# Side-chain chemistry of a minibinder against a Clostridium DUF960 protein

A glutamate projects from a helix of the target, a DUF960 domain-containing protein from Clostridium, placing a negative charge beside a run of aliphatic side chains. More acidic residues lie further along the helix, and an exposed strand edge runs alongside it.

Target sequence: MVSRQVNEIVPVEIQILMWNMIDELKLKIELDYLQIFRLKKKEDKVIIEHEQEVPPYKEQYELHEDNISIEHDIKIYVIDSIDYSTMILSSEY

Starting minibinder, 67 residues: QLTEEEKRAILEQLVEGFKQLLREAAARSPGGVIVIDSAAFSSLSSRARRLFRYSPEMMEFYQRLFQ

In silico complex, binder last:
Amino acid sequence: MVSRQVNEIVPVEIQILMWNMIDELKLKIELDYLQIFRLKKKEDKVIIEHEQEVPPYKEQYELHEDNISIEHDIKIYVIDSIDYSTMILSSEY
Amino acid sequence: QLTEEEKRAILEQLVEGFKQLLREAAARSPGGVIVIDSAAFSSLSSRARRLFRYSPEMMEFYQRLFQ
Repeated sequence: MVSRQVNEIVPVEIQILMWNMIDELKLKIELDYLQIFRLKKKEDKVIIEHEQEVPPYKEQYELHEDNISIEHDIKIYVIDSIDYSTMILSSEY
Repeated sequence: QLTEEEKRAILEQLVEGFKQLLREAAARSPGGVIVIDSAAFSSLSSRARRLFRYSPEMMEFYQRLFQ
């Protein structure tokens, strides 16, 4: 599930990247119920920070793409429920 | 009209492309910031945008099956 606000401000290809970053992490370590993403706007790139608290994990990804546009920095939570996960802005928590 | 199996196959191929992109980026970036290949991402991005813009029901289908 992806919130309306996330859909409006986060490009779909970045949403797909974030879901796949979680899937790739699942192959390495046990997933926390809360996945945290920080999208950071830079002049020529977007930084995607992915982290969870327990077990601790934090990685930074750089995406150099001229067609990607976010207006400002965005903090996103992906919250795991038994039957589905939900991607929301941290402000929607 | 695409069947559910055909929709699933298209989405699985797209998802596998993004997973491979991430794996290759991690392999080329040992320690430190992981740099995603811009050309590969742009290609996958174009495919995703066309798929979901052209068929909003495919976005809904993706959200049900892969999340």

All structures and binding outcomes here are computed predictions, not measurements. Each variant is made from the baseline, the best design so far, and its edits are carried forward only if it ranks better.

## Contacts along the target helix

The first variant, K19R, alters a lysine in binder helix 1 that lies against target Asn20, Asp23 and Glu24 and forms a salt bridge with Asp23. Predicted affinity is essentially unchanged. The arginine pairs with Glu24 instead, apparently trading one ion pair for an equivalent one.

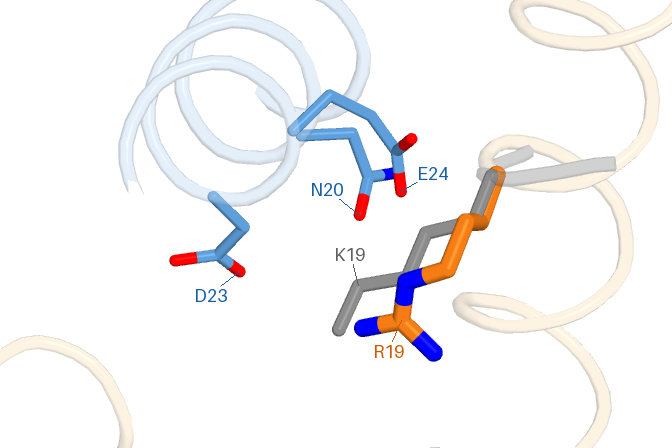
K19R beside target Asn20, Asp23 and Glu24, with the old side chain gray, the new one orange and target residues blue. Here and below, any dashes link polar atoms that lie close in one sampled model; only those that persist from model to model count as bonds in the text.

F18W+R23N changes binder Phe18, which rests on target Ile16 and Leu17, and binder Arg23, which pairs with target Glu24. The variant ranks far worse. Trp18 keeps the hydrophobic contacts and reaches target Glu13, but Asn23 only grazes Glu24, and binder Lys19 packs less closely. Either the bulkier ring or the shorter, neutral side chain could be responsible.

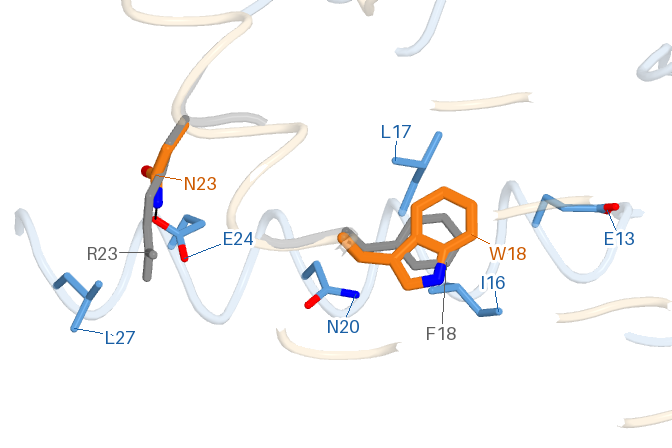
F18W+R23N with target Glu13, Ile16, Leu17 and Glu24.

L22F replaces a helix 1 leucine nestled among target Leu17, Asn20, Met21 and Tyr61. A large predicted loss follows. Phe22 leaves Leu17 and Asn20 for Glu24, while binder Phe18 and Lys19 also shed contacts, suggesting that the ring fits poorly between the target's helix and strand.

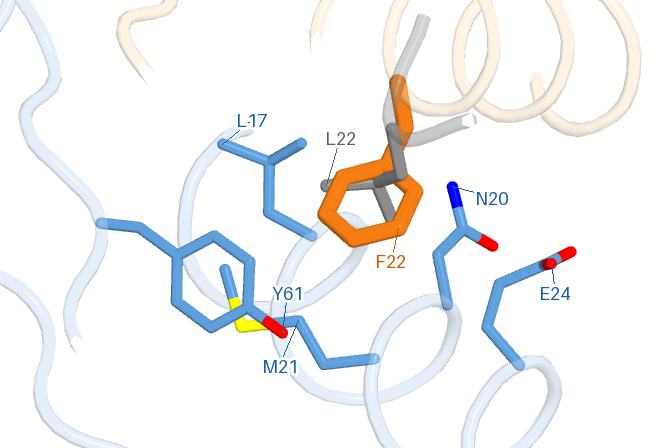
L22F among target Leu17, Asn20, Met21, Glu24 and Tyr61.

In binder helix 2, R49Y exchanges an arginine that forms a salt bridge with target Glu13. Predicted affinity decreases. The tyrosine hardly reaches the glutamate, and its neutral ring probably cannot replace the charge attraction.

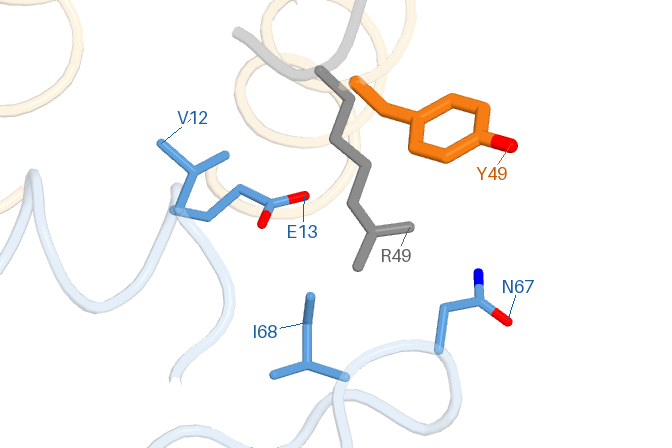
R49Y near target Val12, Glu13, Asn67 and Ile68.

## The strand edge and the neighbouring helix face

I36Y edits a binder loop residue whose side chain meets target Leu17, Tyr61 and Leu63 and whose backbone hydrogen-bonds to that of Glu62. It ranks far worse. The variant cannot be placed on the target with confidence, so its contacts are unknown; plausibly, tyrosine is too large for this recess.

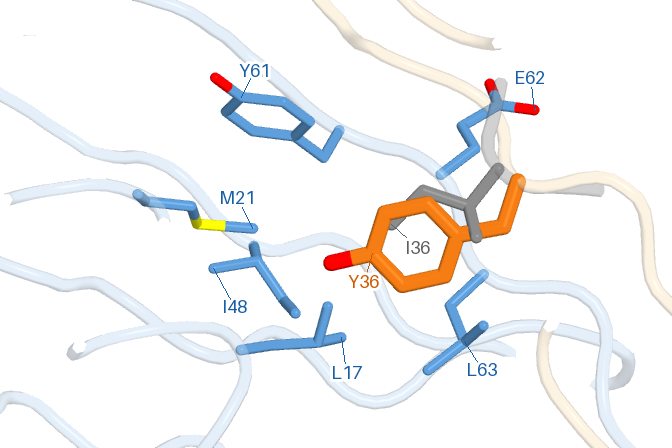
I36Y laid onto the baseline pose, with target Leu17, Tyr61, Glu62 and Leu63.

R23P+R49P replaces the binder arginines paired with target Glu24 and Glu13, respectively. Predicted affinity decreases sharply. Pro23 still touches Glu24, Pro49 has no stable partner, and both salt bridges vanish, as does that between binder Lys19 and target Asp23. Proline lacks a backbone amide hydrogen, so helix distortion may compound the loss of charge.

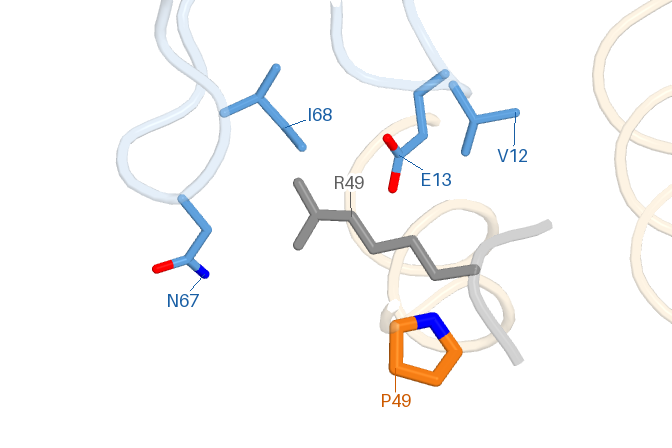
R49P near target Val12, Glu13, Asn67 and Ile68.

S45E changes a helix 2 serine that hydrogen-bonds to target Glu13. The predicted loss is large. Glu45 brings its carboxylate close to those of target Glu13 and Glu65, likely replacing a favorable hydrogen bond with repulsion.

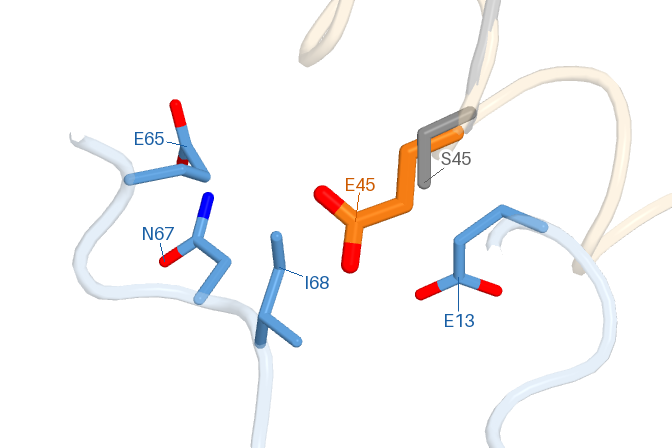
S45E beside target Glu13 and Glu65.

R23Y+R49I again edits the binder's salt-bridge partners for target Glu24 and Glu13. This variant ranks worse. Tyr23 makes no lasting contact, and Ile49 leans on Glu13 without complementing its charge. Lost electrostatic attraction is a reasonable explanation, though the share of each edit is unresolved.

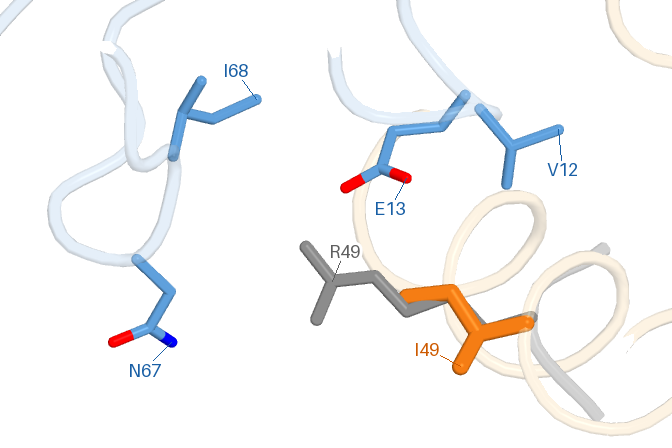
R49I near target Val12, Glu13, Asn67 and Ile68.

F18M substitutes methionine for the binder ring covering target Ile16 and Leu17. Predicted affinity decreases. Met18 retains both contacts and adds Asn20, while binder Ser38 loses its hydrogen bond to target His64. The local contacts do not explain the result, although a flexible chain may cover this surface less well than a phenyl ring.

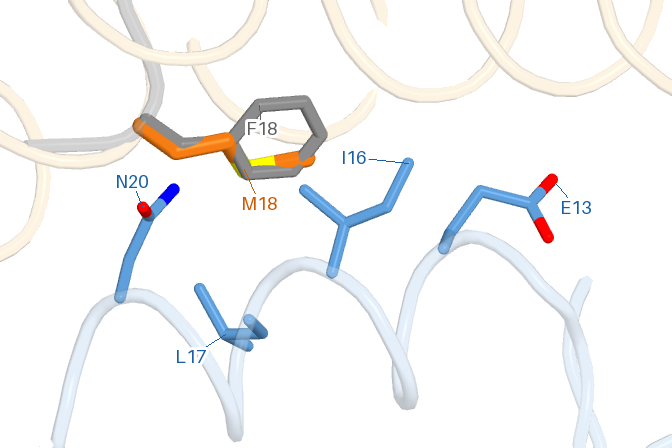
F18M against target Glu13, Ile16, Leu17 and Asn20.

R49A reduces the binder arginine facing target Glu13 to a methyl side chain. The result is a predicted loss. Ala49 has no persistent contact with the target. Every replacement tried here removes the salt bridge and appears in a variant that ranks worse, which points to a need for the positive charge.

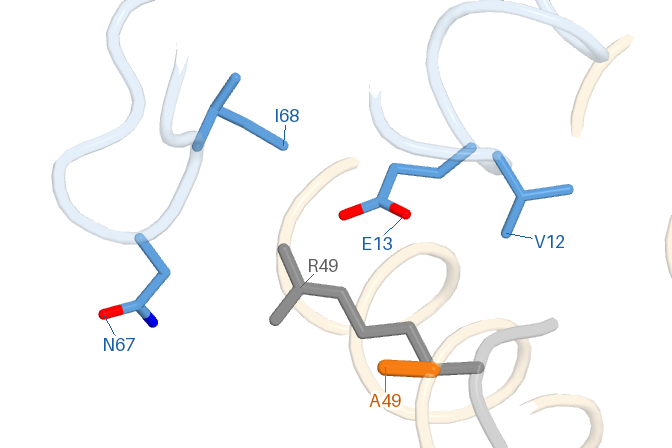
R49A near target Val12, Glu13, Asn67 and Ile68.

K19R+I36L changes both the binder lysine paired with target Asp23 and the loop isoleucine lying on target Leu17, Tyr61 and Leu63. The variant ranks better and becomes the baseline. Arg19 now bridges Asp23 and Glu24 and hydrogen-bonds to Asn20; Leu36 keeps Leu17, Leu63 and the backbone bond to Glu62. Because K19R alone is neutral, the gain presumably comes from leucine's different branching or from the two edits acting together.

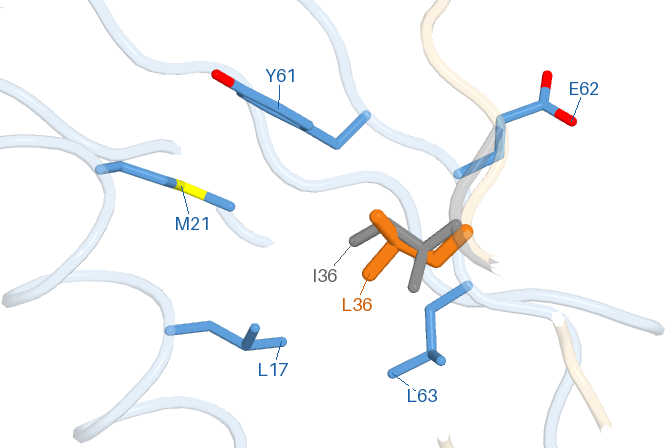
I36L among target Leu17, Met21, Tyr61, Glu62 and Leu63.

## Binder helices near the target glutamates

S46R places arginine at a helix 2 position with no regular target contact. The ranking is about the same, so the serine stays. Arg46 also finds no partner, suggesting that positive charge adds little unless it reaches an acidic group.

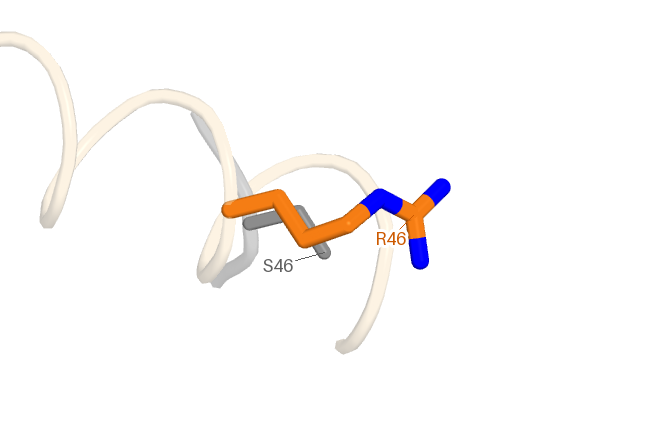
S46R, with no target residue near enough to be drawn.

A48L enlarges a helix 2 alanine that only brushes target Glu13. Predicted affinity increases, and the edit joins the baseline. Leu48 lies against Glu13 and Ile16, and binder Val15 now meets Ile16 too. The added nonpolar packing probably outweighs a lost hydrogen bond from binder Arg49 to the backbone of target Asn67.

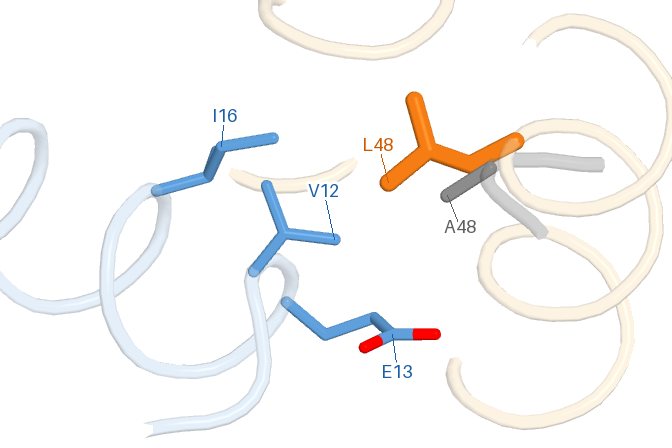
A48L beside target Val12, Glu13 and Ile16.

R23K swaps the helix 1 arginine paired with target Glu24 for another basic residue. Predicted affinity holds level, and the baseline keeps arginine. Lys23 touches Glu24 without forming the salt bridge, so that ion pair seems dispensable when a long, positive side chain remains.

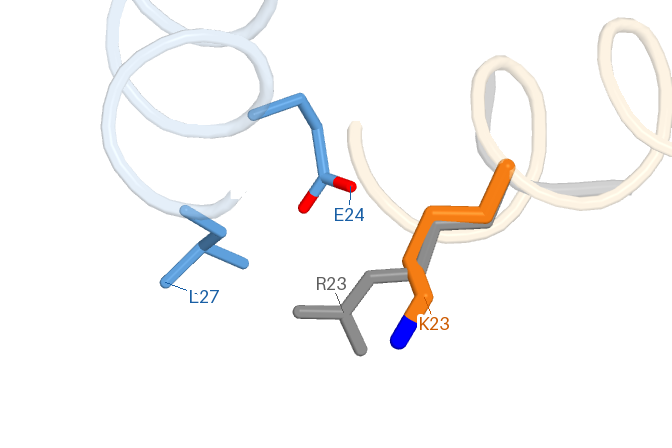
R23K with target Glu24 and Leu27.

## The binder loop and the target's amino terminus

L36F alters the loop leucine, which in this baseline contacts target Leu17 and pairs with the Glu62 backbone. The variant ranks far worse. Phe36 appears at target Met1 and Val2, away from the strand, and binder Leu22, Ile34 and Val35 lose contacts. As with tyrosine, an aromatic ring seems incompatible with the loop's original seating.

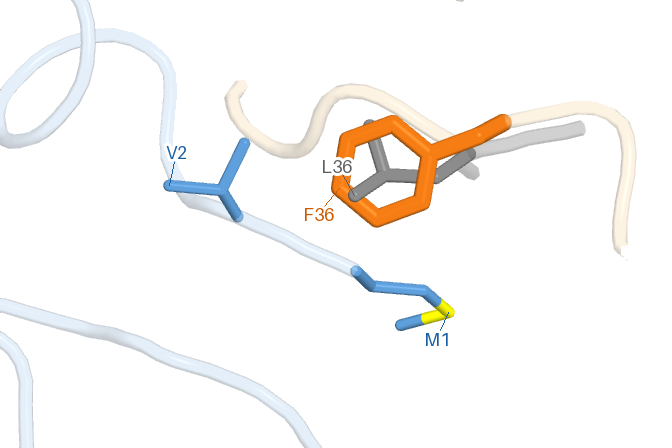
L36F with target Met1 and Val2, the baseline binder laid onto the new pose.

Q63P replaces a glutamine in binder helix 3 that makes only glancing contact with target Met1 and Asn7. It yields a predicted gain and is carried forward. Pro63 rests on target Val2, and hydrogen bonds appear from binder Tyr62 to target Trp19 and from binder Gln67 to the backbone of target Ser85. So near the chain end, proline may reshape the helix in a way that seats its neighbours better.

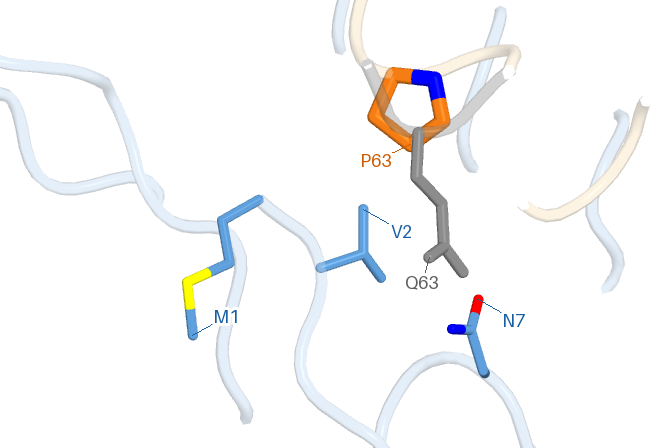
Q63P near target Met1, Val2 and Asn7.

## Hydrophobic contacts across the site

F52W enlarges the helix 2 ring that touches target Val12. The ranking hardly moves, and the edit is not retained. Trp52 has no consistent contact and binder Gln67 loses its bond to target Ser85, while binder Leu36 gains target Leu63. These changes may cancel, or position 52 may contribute little.

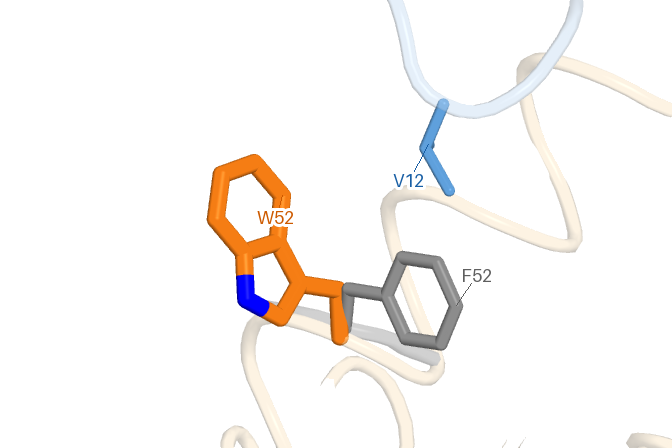
F52W beside target Val12.

I34V shortens a binder loop residue that lies on target Glu59 and Tyr61 and makes backbone hydrogen bonds with Gln60 and Glu62. Predicted affinity is much the same, leaving the baseline unchanged. Valine preserves all these interactions, so isoleucine's extra carbon appears unimportant.

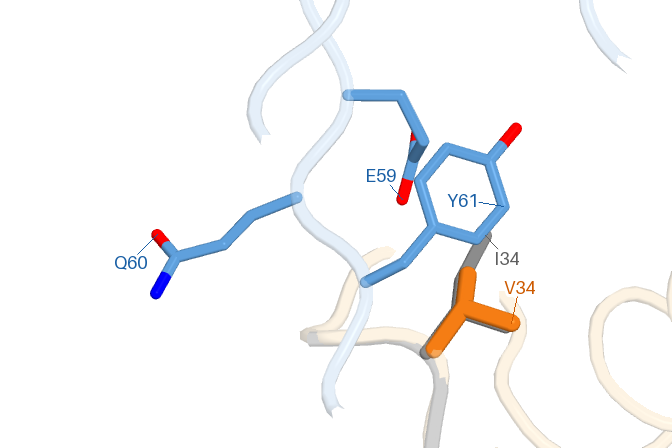
I34V along target Glu59, Gln60 and Tyr61.

L22I+M58E edits the binder leucine set among target Leu17, Asn20, Met21 and Tyr61, together with a helix 3 methionine that has no stable target contact. Predicted affinity decreases greatly. Ile22 no longer reaches Tyr61, binder Phe52 and Tyr62 leave target Val12, and Tyr62 loses its hydrogen bond to target Gln15. Beta-branching could spoil the fit at position 22, or the new charge could disturb helix 3; neither effect is isolated.

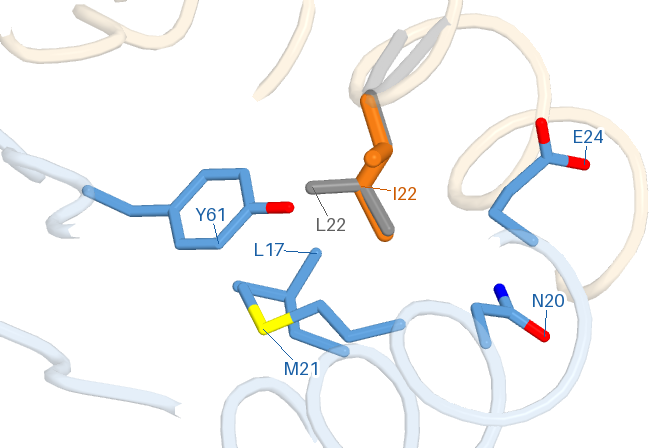
L22I among target Leu17, Asn20, Met21 and Tyr61.

## The interface as a whole

The best design carries K19R+I36L+A48L+Q63P and ranks far better than the starting minibinder.

Final sequence: QLTEEEKRAILEQLVEGFRQLLREAAARSPGGVIVLDSAAFSSLSSRLRRLFRYSPEMMEFYPRLFQ

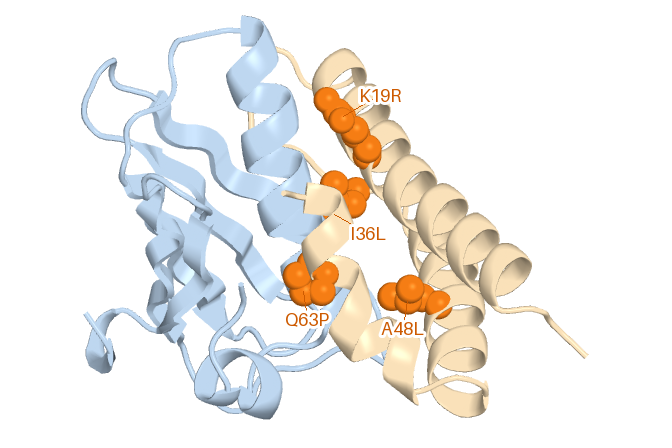
The final complex, with the target pale blue, the binder pale orange and side chains that differ from the start as orange spheres.

The predictions favor a closely fitted hydrophobic centre over target Ile16, Leu17 and Met21, supplied by binder Phe18, Leu22, Leu36 and Leu48. Beside it, the binder loop pairs with the backbone of target Gln60 and Glu62, with either isoleucine or valine at binder position 34.

Around target Glu13, they favor a small hydrogen-bond donor at binder position 45 and arginine at 49. Near target Asp23 and Glu24, long basic side chains suit binder positions 19 and 23, and proline at binder position 63 suits the target's amino terminus. Binder positions 46 and 52 are indifferent to the edits tried.

The predictions disfavor aromatic rings at binder positions 22 and 36, methionine at 18, an acid at 45 and neutral residues at 49. Tryptophan at 18, isoleucine at 22, glutamate at 58 and prolines within helices 1 and 2 also warrant caution, although each is seen only alongside another edit.